Side-chain substitutions in a nanobody against a CHAD domain-containing protein

The target is a CHAD domain-containing protein from unclassified Nitrospirota, possibly just one domain of it.

Target sequence: MAENVVRGKSLAAVASDIADGFVYLNPLVIKDFPTDIYKDLHNQMRKLQTAIRTDKFPSHDQTAIRNRNMRLQRLHQAIVVLQNSARVKKIIL

Starting nanobody, numbered sequentially rather than by an antibody scheme: QVQLQESGGGLVQAGGSLRLSCAASGSSISLYTTTWYRQAPGKQREWVATMNDIGFIVYASSVEGRFTLSRDNAKNTVYLQMNSLKPEDTAVYYCNLGRDGAEYWGQGTQVTVSS

Co-folded model of the target and the binder:
């Protein structure tokens, strides 16, 4: 029997993994999480977006610019998923 | 009618380890999202660690790297392994099972970490 054990991380690390494309957030993963986790994950993803936006812009490095834009886009998409799931569960973010 | 029994709390020196257990009866623990909460005197209850029914695990940043959740379906029990304990980890620890809006709570187990 294969053991599919997922090693746990902090929500800040999960937000970072989402930004880097290592974790894909979907409603089935989060549906029974407590309200506190919804709020904390939302905060961590928003905080990371702010940190990325305020970091020094990597002028003249097209790979770094693309990576920055992709990280912001992945976080936005995950925030939308989390917000939609929260709305269904009547959680105020 | 799910019932939960926490155990494994106690007094430990800073840097020590404890393993908390949350044993369930009345239903299979694998059907639920399990969350450990803790509450220190005079503070609000805070979530510590969560494992959902498909095995996705998240931790509060204050315990990440030191605490590990696991589940033994044969014993119908979820464990919280707590390593590198600090005085600020002192609290009553509660196990919570959740599914589709229903919640079940244990009685709590005291963890005290001395310096």
């Amino acid at each position: 029997m294969a053991e599919n054990v997922v090693r746990g991380k902090s929500l800040a690390a999960v937000a970072s993994d989402i930004a880097d494309g290592f974790v894909y957030l979907n409603p089935l993963v989060i549906k029974d999480f407590p309200t506190d986790i919804y709020k904390d994950l939302h905060n961590q993803m928003r905080k990371l977006q702010t940190a990325i936006r305020t970091d020094k812009f990597p002028s003249h490095d097209q790979t770094a610019i693309r990576n920055r834009n992709m990280r912001l886009q992945r976080l936005h998409q995950a925030i939308v998923v989390l917000q939609n799931s929260a709305r269904v569960k009547k959680i105020i973010l | 009618q799910v019932q939960l029994q926490e155990s494994g709390g106690g007094l430990v020196q800073a840097g020590g380890s404890l393993r908390l257990s949350c044993a369930a009866s009345g239903s299979s623990i694998s059907l639920y999202t399990t969350t450990w909460y803790r509450q220190a005197p005079g503070k609000q209850r805070e979530w510590v660690a969560t494992m959902n029914d498909i095995g996705f695990i998240v931790y509060a940043s204050s315990v990440e790297g030191r605490f590990t959740l696991s589940r033994d379906n044969a014993k119908n029990t979820v464990y919280l392994q707590m390593n590198s304990l600090k005085p600020e980890d002192t609290a009553v620890y509660y196990c919570n099972l959740g599914r589709d809006g229903a919640e079940y709570w244990g009685q709590g187990t005291q963890v005290t970490v001395s310096s």

Every structure and binding effect described here is a computational prediction, not a measurement.

Round 1. The first substitution is alanine in place of Thr33, a binder CDR1 residue resting against the target's Asp32. The binder is predicted to bind worse, so threonine stays. Alanine still touches Asp32, but the binder loses contact with target Pro34, a hydrogen bond to Asp40 and a salt bridge to Lys31. Any cost therefore seems indirect.

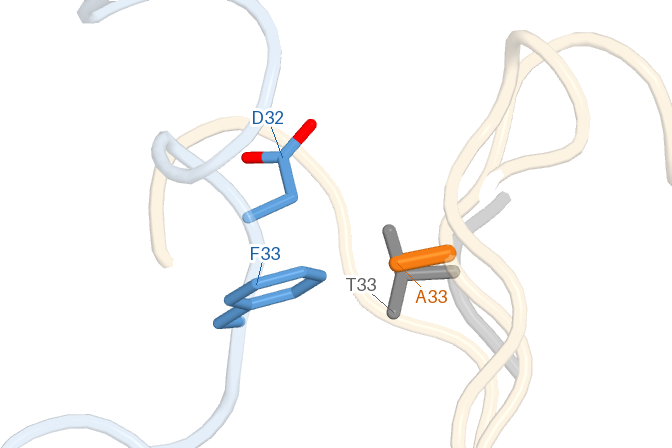
Alanine in place of Thr33 near target Asp32 and Phe33, with the old side chain gray, the new one orange and target residues blue. Each close-up shows one of several predicted models, with close polar atoms joined by dashes; the text goes by what most predictions agree on, which may be fewer bonds.

Round 2. Next comes leucine in place of Phe56, which packs from CDR2 against the target's Val29 and Phe33. Versus the running best, this variant is predicted to be the weaker binder and is dropped. Leucine keeps Phe33 but misses Val29, and the target's Pro34 and Asp40 contacts also go. A smaller side chain probably covers this hydrophobic patch less well.

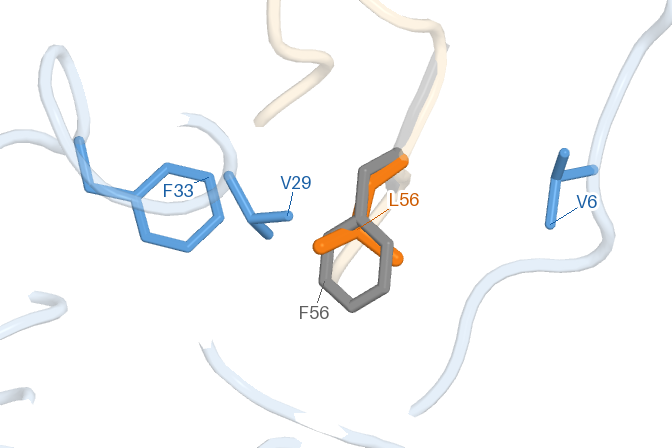
Leucine in place of Phe56, with target Val6, Val29 and Phe33.

Round 3. CDR3 gets tyrosine in place of Arg99, which only grazes the target's Asp32. With this applied, predicted binding is reduced, and arginine stays. Tyrosine merely brushes target Lys31 and Asp32, while the binder's Asp100 loses its salt bridge to Lys31. Removing a positive charge near Asp32 may contribute.

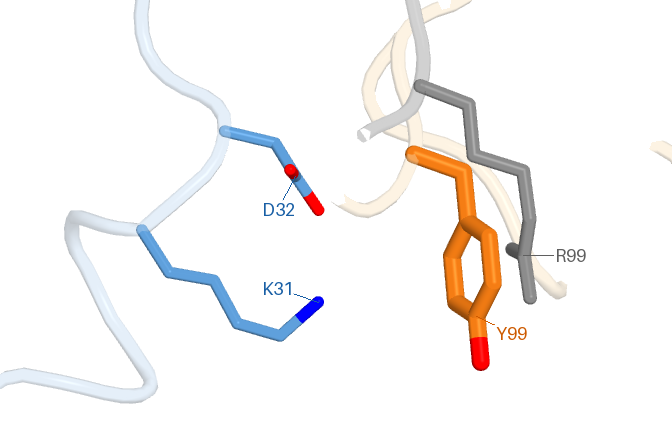
Tyrosine in place of Arg99, with target Lys31 and Asp32.

Round 4. This round puts leucine in place of Tyr59, a CDR2 residue that lies against target Gly8 and Lys9 and hydrogen bonds to Lys9 backbone to backbone. Bearing leucine, the binder is expected to bind more strongly and becomes the running best. The backbone bond and Gly8 contact survive, while packing on Lys9 goes. The ring appears dispensable, but the contacts don't explain the gain.

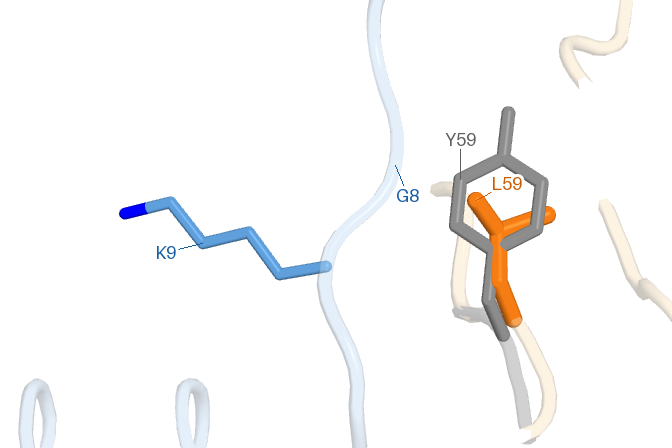
Leucine in place of Tyr59, with target Gly8 and Lys9.

Round 5. Here it is phenylalanine in place of Val58, which sits in CDR2 against the target's Leu11 and Ile37. The model has this binder binding far worse, so valine stays. The ring additionally reaches target Val14 and Phe33, but the binder's Thr50 loses Phe33, Phe56 loses Val14, and Trp47 loses its hydrogen bond to Asp40. The extra bulk likely crowds out its neighbors.

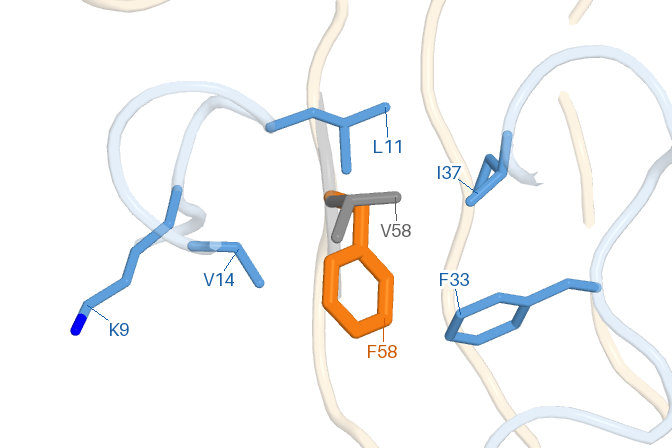
Phenylalanine in place of Val58, with target Leu11, Val14, Phe33 and Ile37.

Round 6. The substitution is tyrosine in place of Ile57, a CDR2 residue touching target Val6 and Gly8. Against the running best, the variant is probably the weaker binder by prediction, and it is set aside. Tyrosine keeps those contacts and adds target Arg7, so the contact pattern offers no clear reason.

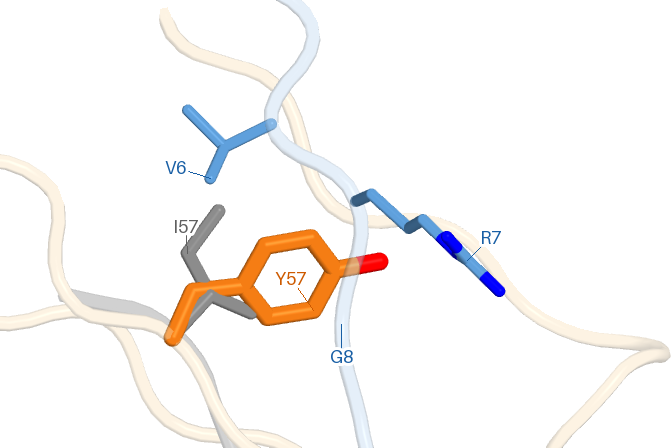
Tyrosine in place of Ile57, with target Val6, Arg7 and Gly8.

Round 7. Now comes aspartate in place of Thr50, which faces the target's Phe33 and Ile37 from CDR2. With aspartate there, predicted binding falls sharply, and the substitution is discarded. The complex cannot be modelled reliably, so new contacts are unknown. A likely cause is the cost of stripping water from a carboxylate to set it against nonpolar side chains.

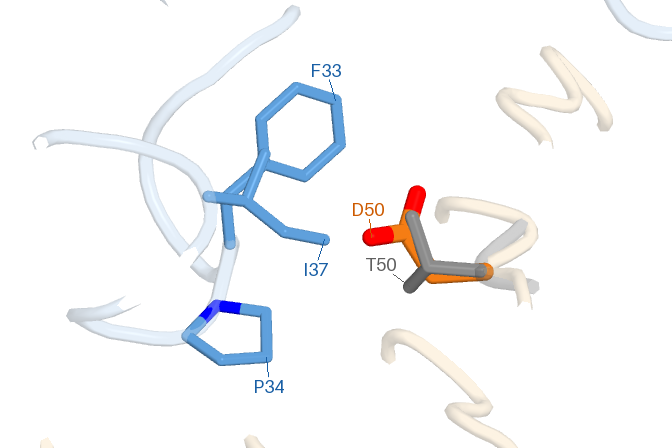
Aspartate in place of Thr50, overlaid on the earlier design's pose, with target Phe33, Pro34 and Ile37.

Round 8. The same position gets leucine in place of Thr50, the residue touching target Phe33 and Ile37. Carrying leucine, the binder is predicted to bind more strongly and takes over as the running best. Those contacts remain, while the binder's Tyr37 gains packing and a hydrogen bond with target Asp36, and Ile54 meets target Val29. Together with the aspartate result, this suggests the site prefers a nonpolar side chain.

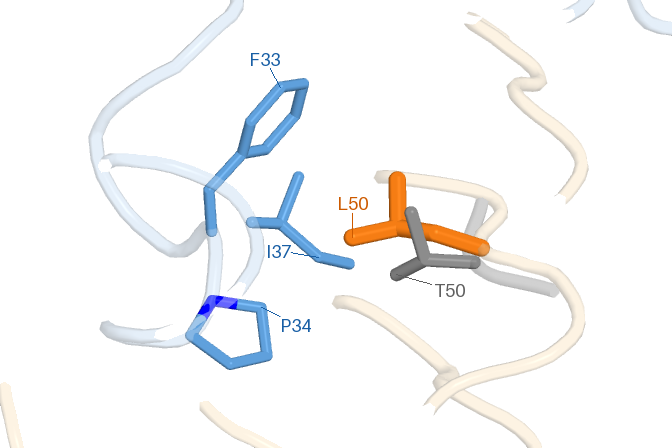
Leucine in place of Thr50, with target Phe33, Pro34 and Ile37.

Round 9. This one puts proline in place of Ile57, the binder residue alongside target Val6 and Gly8. The variant is predicted to bind about the same, so isoleucine stays. Like tyrosine, proline adds target Arg7. Elsewhere, a salt bridge to target Glu3 and a backbone bond to Val6 appear, while packing on Asp36 goes. The position may accept compact side chains more readily than a large aromatic one.

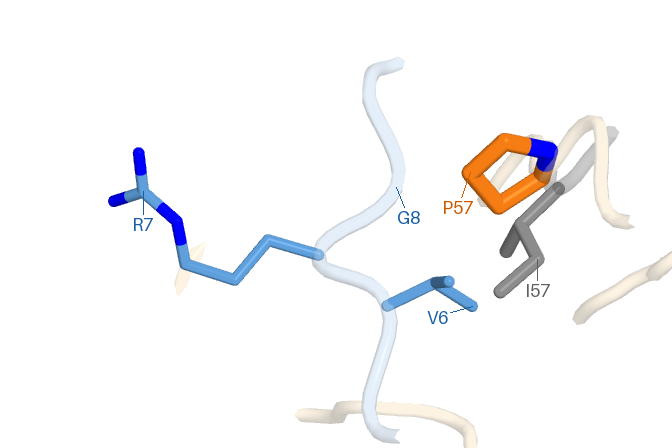
Proline in place of Ile57, with target Val6, Arg7 and Gly8.

Round 10. CDR2 gets glutamate in place of Asn52, which hydrogen bonds to the backbone of the target's Val29. Versus the running best, this is a far weaker binder in the model and is rejected. Glutamate presses against target Val29 and Phe33 without that bond, and the binder's Ile54 and Phe56 lose contacts. Asparagine's amide can donate to a backbone carbonyl and a carboxylate cannot, which probably matters, as may the charge in nonpolar surroundings.

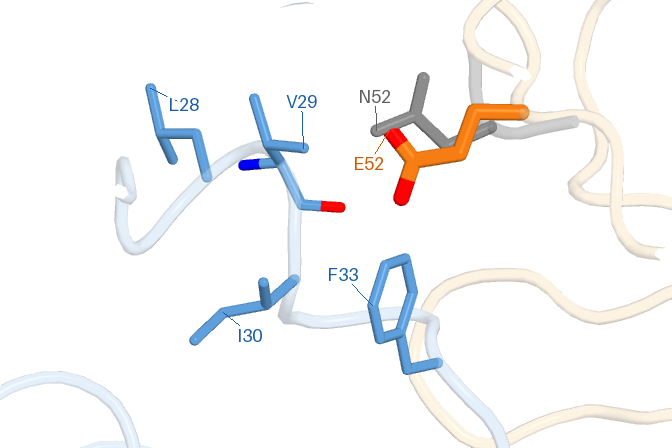
Glutamate in place of Asn52, with target Leu28, Val29, Ile30 and Phe33.

Round 11. Next is glutamate in place of Val58, which at this stage touches the target's Leu11. With it applied, computed binding is greatly reduced, and valine stays. No trustworthy arrangement of the complex emerges. Taken with the phenylalanine result, this suggests a snug hydrophobic site that suits neither charge nor bulk.

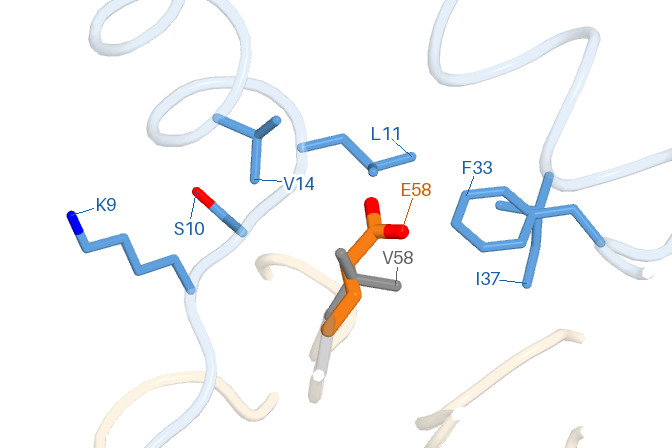
Glutamate in place of Val58, overlaid on the earlier design's pose, with target Leu11, Val14, Phe33 and Ile37.

Round 12. The substitution is tyrosine in place of Ile54, a CDR2 residue resting on target Val29. Bearing tyrosine, the binder is expected to bind less strongly, so the running best stands. The ring touches target Leu28 instead of Val29. It may be too large to settle where the branched aliphatic side chain does.

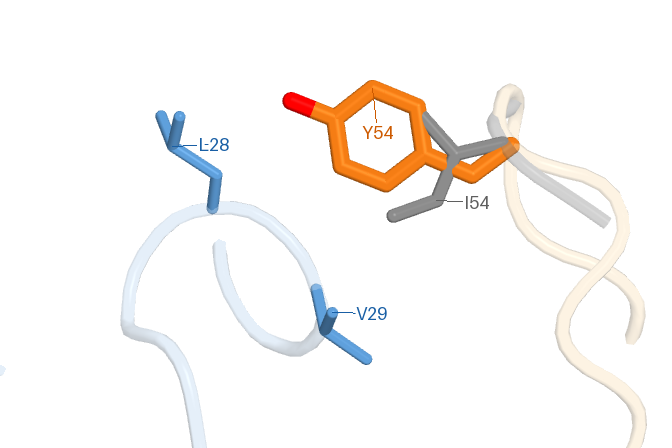
Tyrosine in place of Ile54, with target Leu28 and Val29.

Round 13. Here it is tryptophan in place of Phe56, which now contacts the target's Val14, Val29 and Phe33. The binder is predicted to bind better and becomes the running best. Tryptophan keeps Val29, trades Val14 and Phe33 for target Asn4, Val5, Val6, Val23 and Leu25, and hydrogen bonds to the Asn4 backbone. The broad indole probably covers more nonpolar surface than phenylalanine or leucine, and it brings an NH donor that both lack.

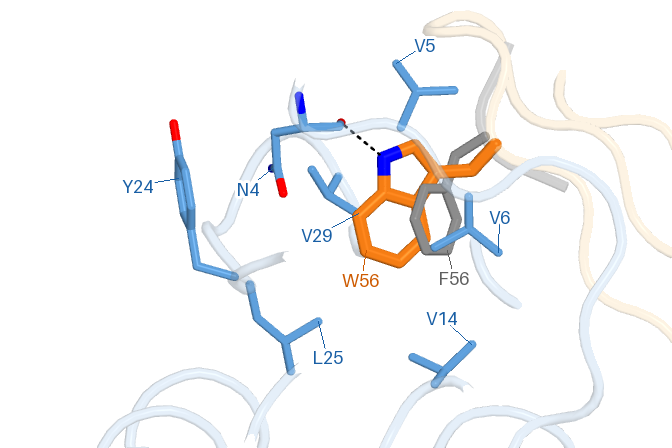
Tryptophan in place of Phe56, with target Asn4, Val5, Val6, Val14, Leu25 and Val29.

Round 14. This round puts methionine in place of Trp56, with its bond to target Asn4 and its packing from Val5 across to Val29. Against the running best, the variant is the weaker binder as modelled, so tryptophan stays. Methionine touches only target Val14 and Val29, the Asn4 bond is gone, and the binder's Ile57 loses its backbone bond to Val6. As with leucine, hydrophobicity alone seems insufficient.

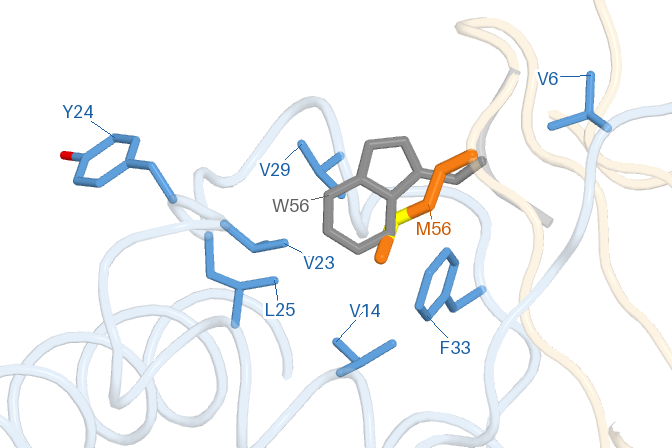
Methionine in place of Trp56, with target Val6, Val14, Val23, Leu25, Val29 and Phe33.

Round 15. CDR3 gets lysine in place of Arg99, still only brushing the target's Asp32. With lysine in, predicted binding is roughly maintained, and arginine is retained. Lysine sits near the like-charged target Lys31 at no evident cost. Given the tyrosine result, a positive charge may be what counts, though the contacts are too thin to be sure.

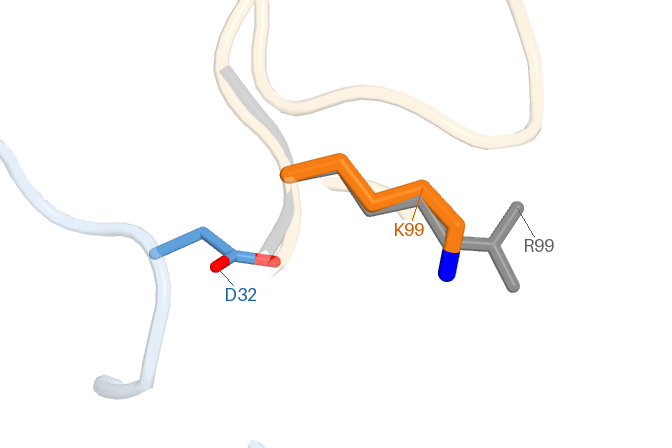
Lysine in place of Arg99, with target Asp32.

Round 16. Alanine in place of Thr33, still against target Asp32, is now tested on the current running best. Bearing it, the binder is expected to bind with about unchanged strength, and threonine stays. Alanine keeps the contact, and the binder's Asp53 comes near the like-charged Asp32. The losses of round 1 do not recur, so the effect seems to depend on the surrounding design.

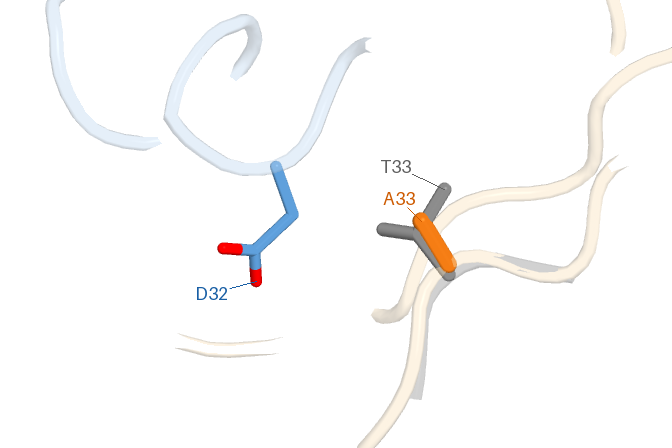
Alanine in place of Thr33, with target Asp32.

Round 17. The substitution is valine in place of Ile54, which now touches target Leu28 and Val29. The binder is predicted to bind about equally well, and isoleucine is kept. Valine gives up Leu28 but holds Val29, the reverse of tyrosine, suggesting that Val29 is the more useful contact.

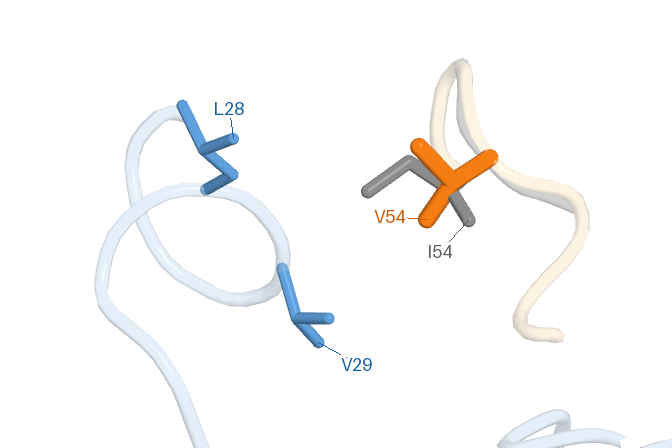
Valine in place of Ile54, with target Leu28 and Val29.

The best design overall has leucine in place of Thr50, tryptophan in place of Phe56 and leucine in place of Tyr59. It is predicted to bind far better than the start, with a confidently modelled interface.

Final sequence: QVQLQESGGGLVQAGGSLRLSCAASGSSISLYTTTWYRQAPGKQREWVALMNDIGWIVLASSVEGRFTLSRDNAKNTVYLQMNSLKPEDTAVYYCNLGRDGAEYWGQGTQVTVSS

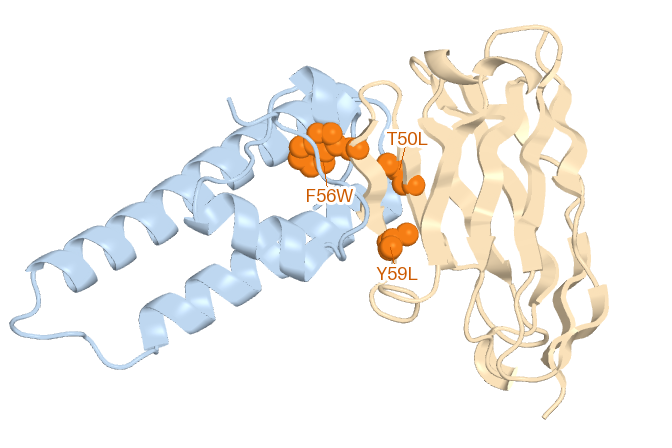
The whole final complex, with the target pale blue, the binder pale orange and the side chains that differ from the start as orange spheres.

The predictions favor a mostly hydrophobic interface carried by CDR2. On the binder, that means leucine at 50 against target Phe33, Pro34 and Ile37, isoleucine or valine at 54 on Val29, and a small valine at 58 on Leu11. Position 56 does best with tryptophan, which spans the target's Val5, Val6, Val23, Leu25 and Val29 and bonds to Asn4. Asparagine is favored at 52 for its bond to the Val29 backbone. Binder Ile57 and Leu59 pair with the target's Val6 to Lys9 loop through their backbones.

Around this core, the binder's Trp47, Glu64 and Asp100 bond to target Asp40, Ser10 and Lys31 respectively, though none of them was varied. Position 99 accepts arginine or lysine, and position 33 tolerates alanine only in the later design. The predictions argue most strongly against acidic residues at binder positions 50, 52 and 58 and against phenylalanine at 58. They also disfavor tyrosine at 54, 57 or 99, and leucine or methionine at 56.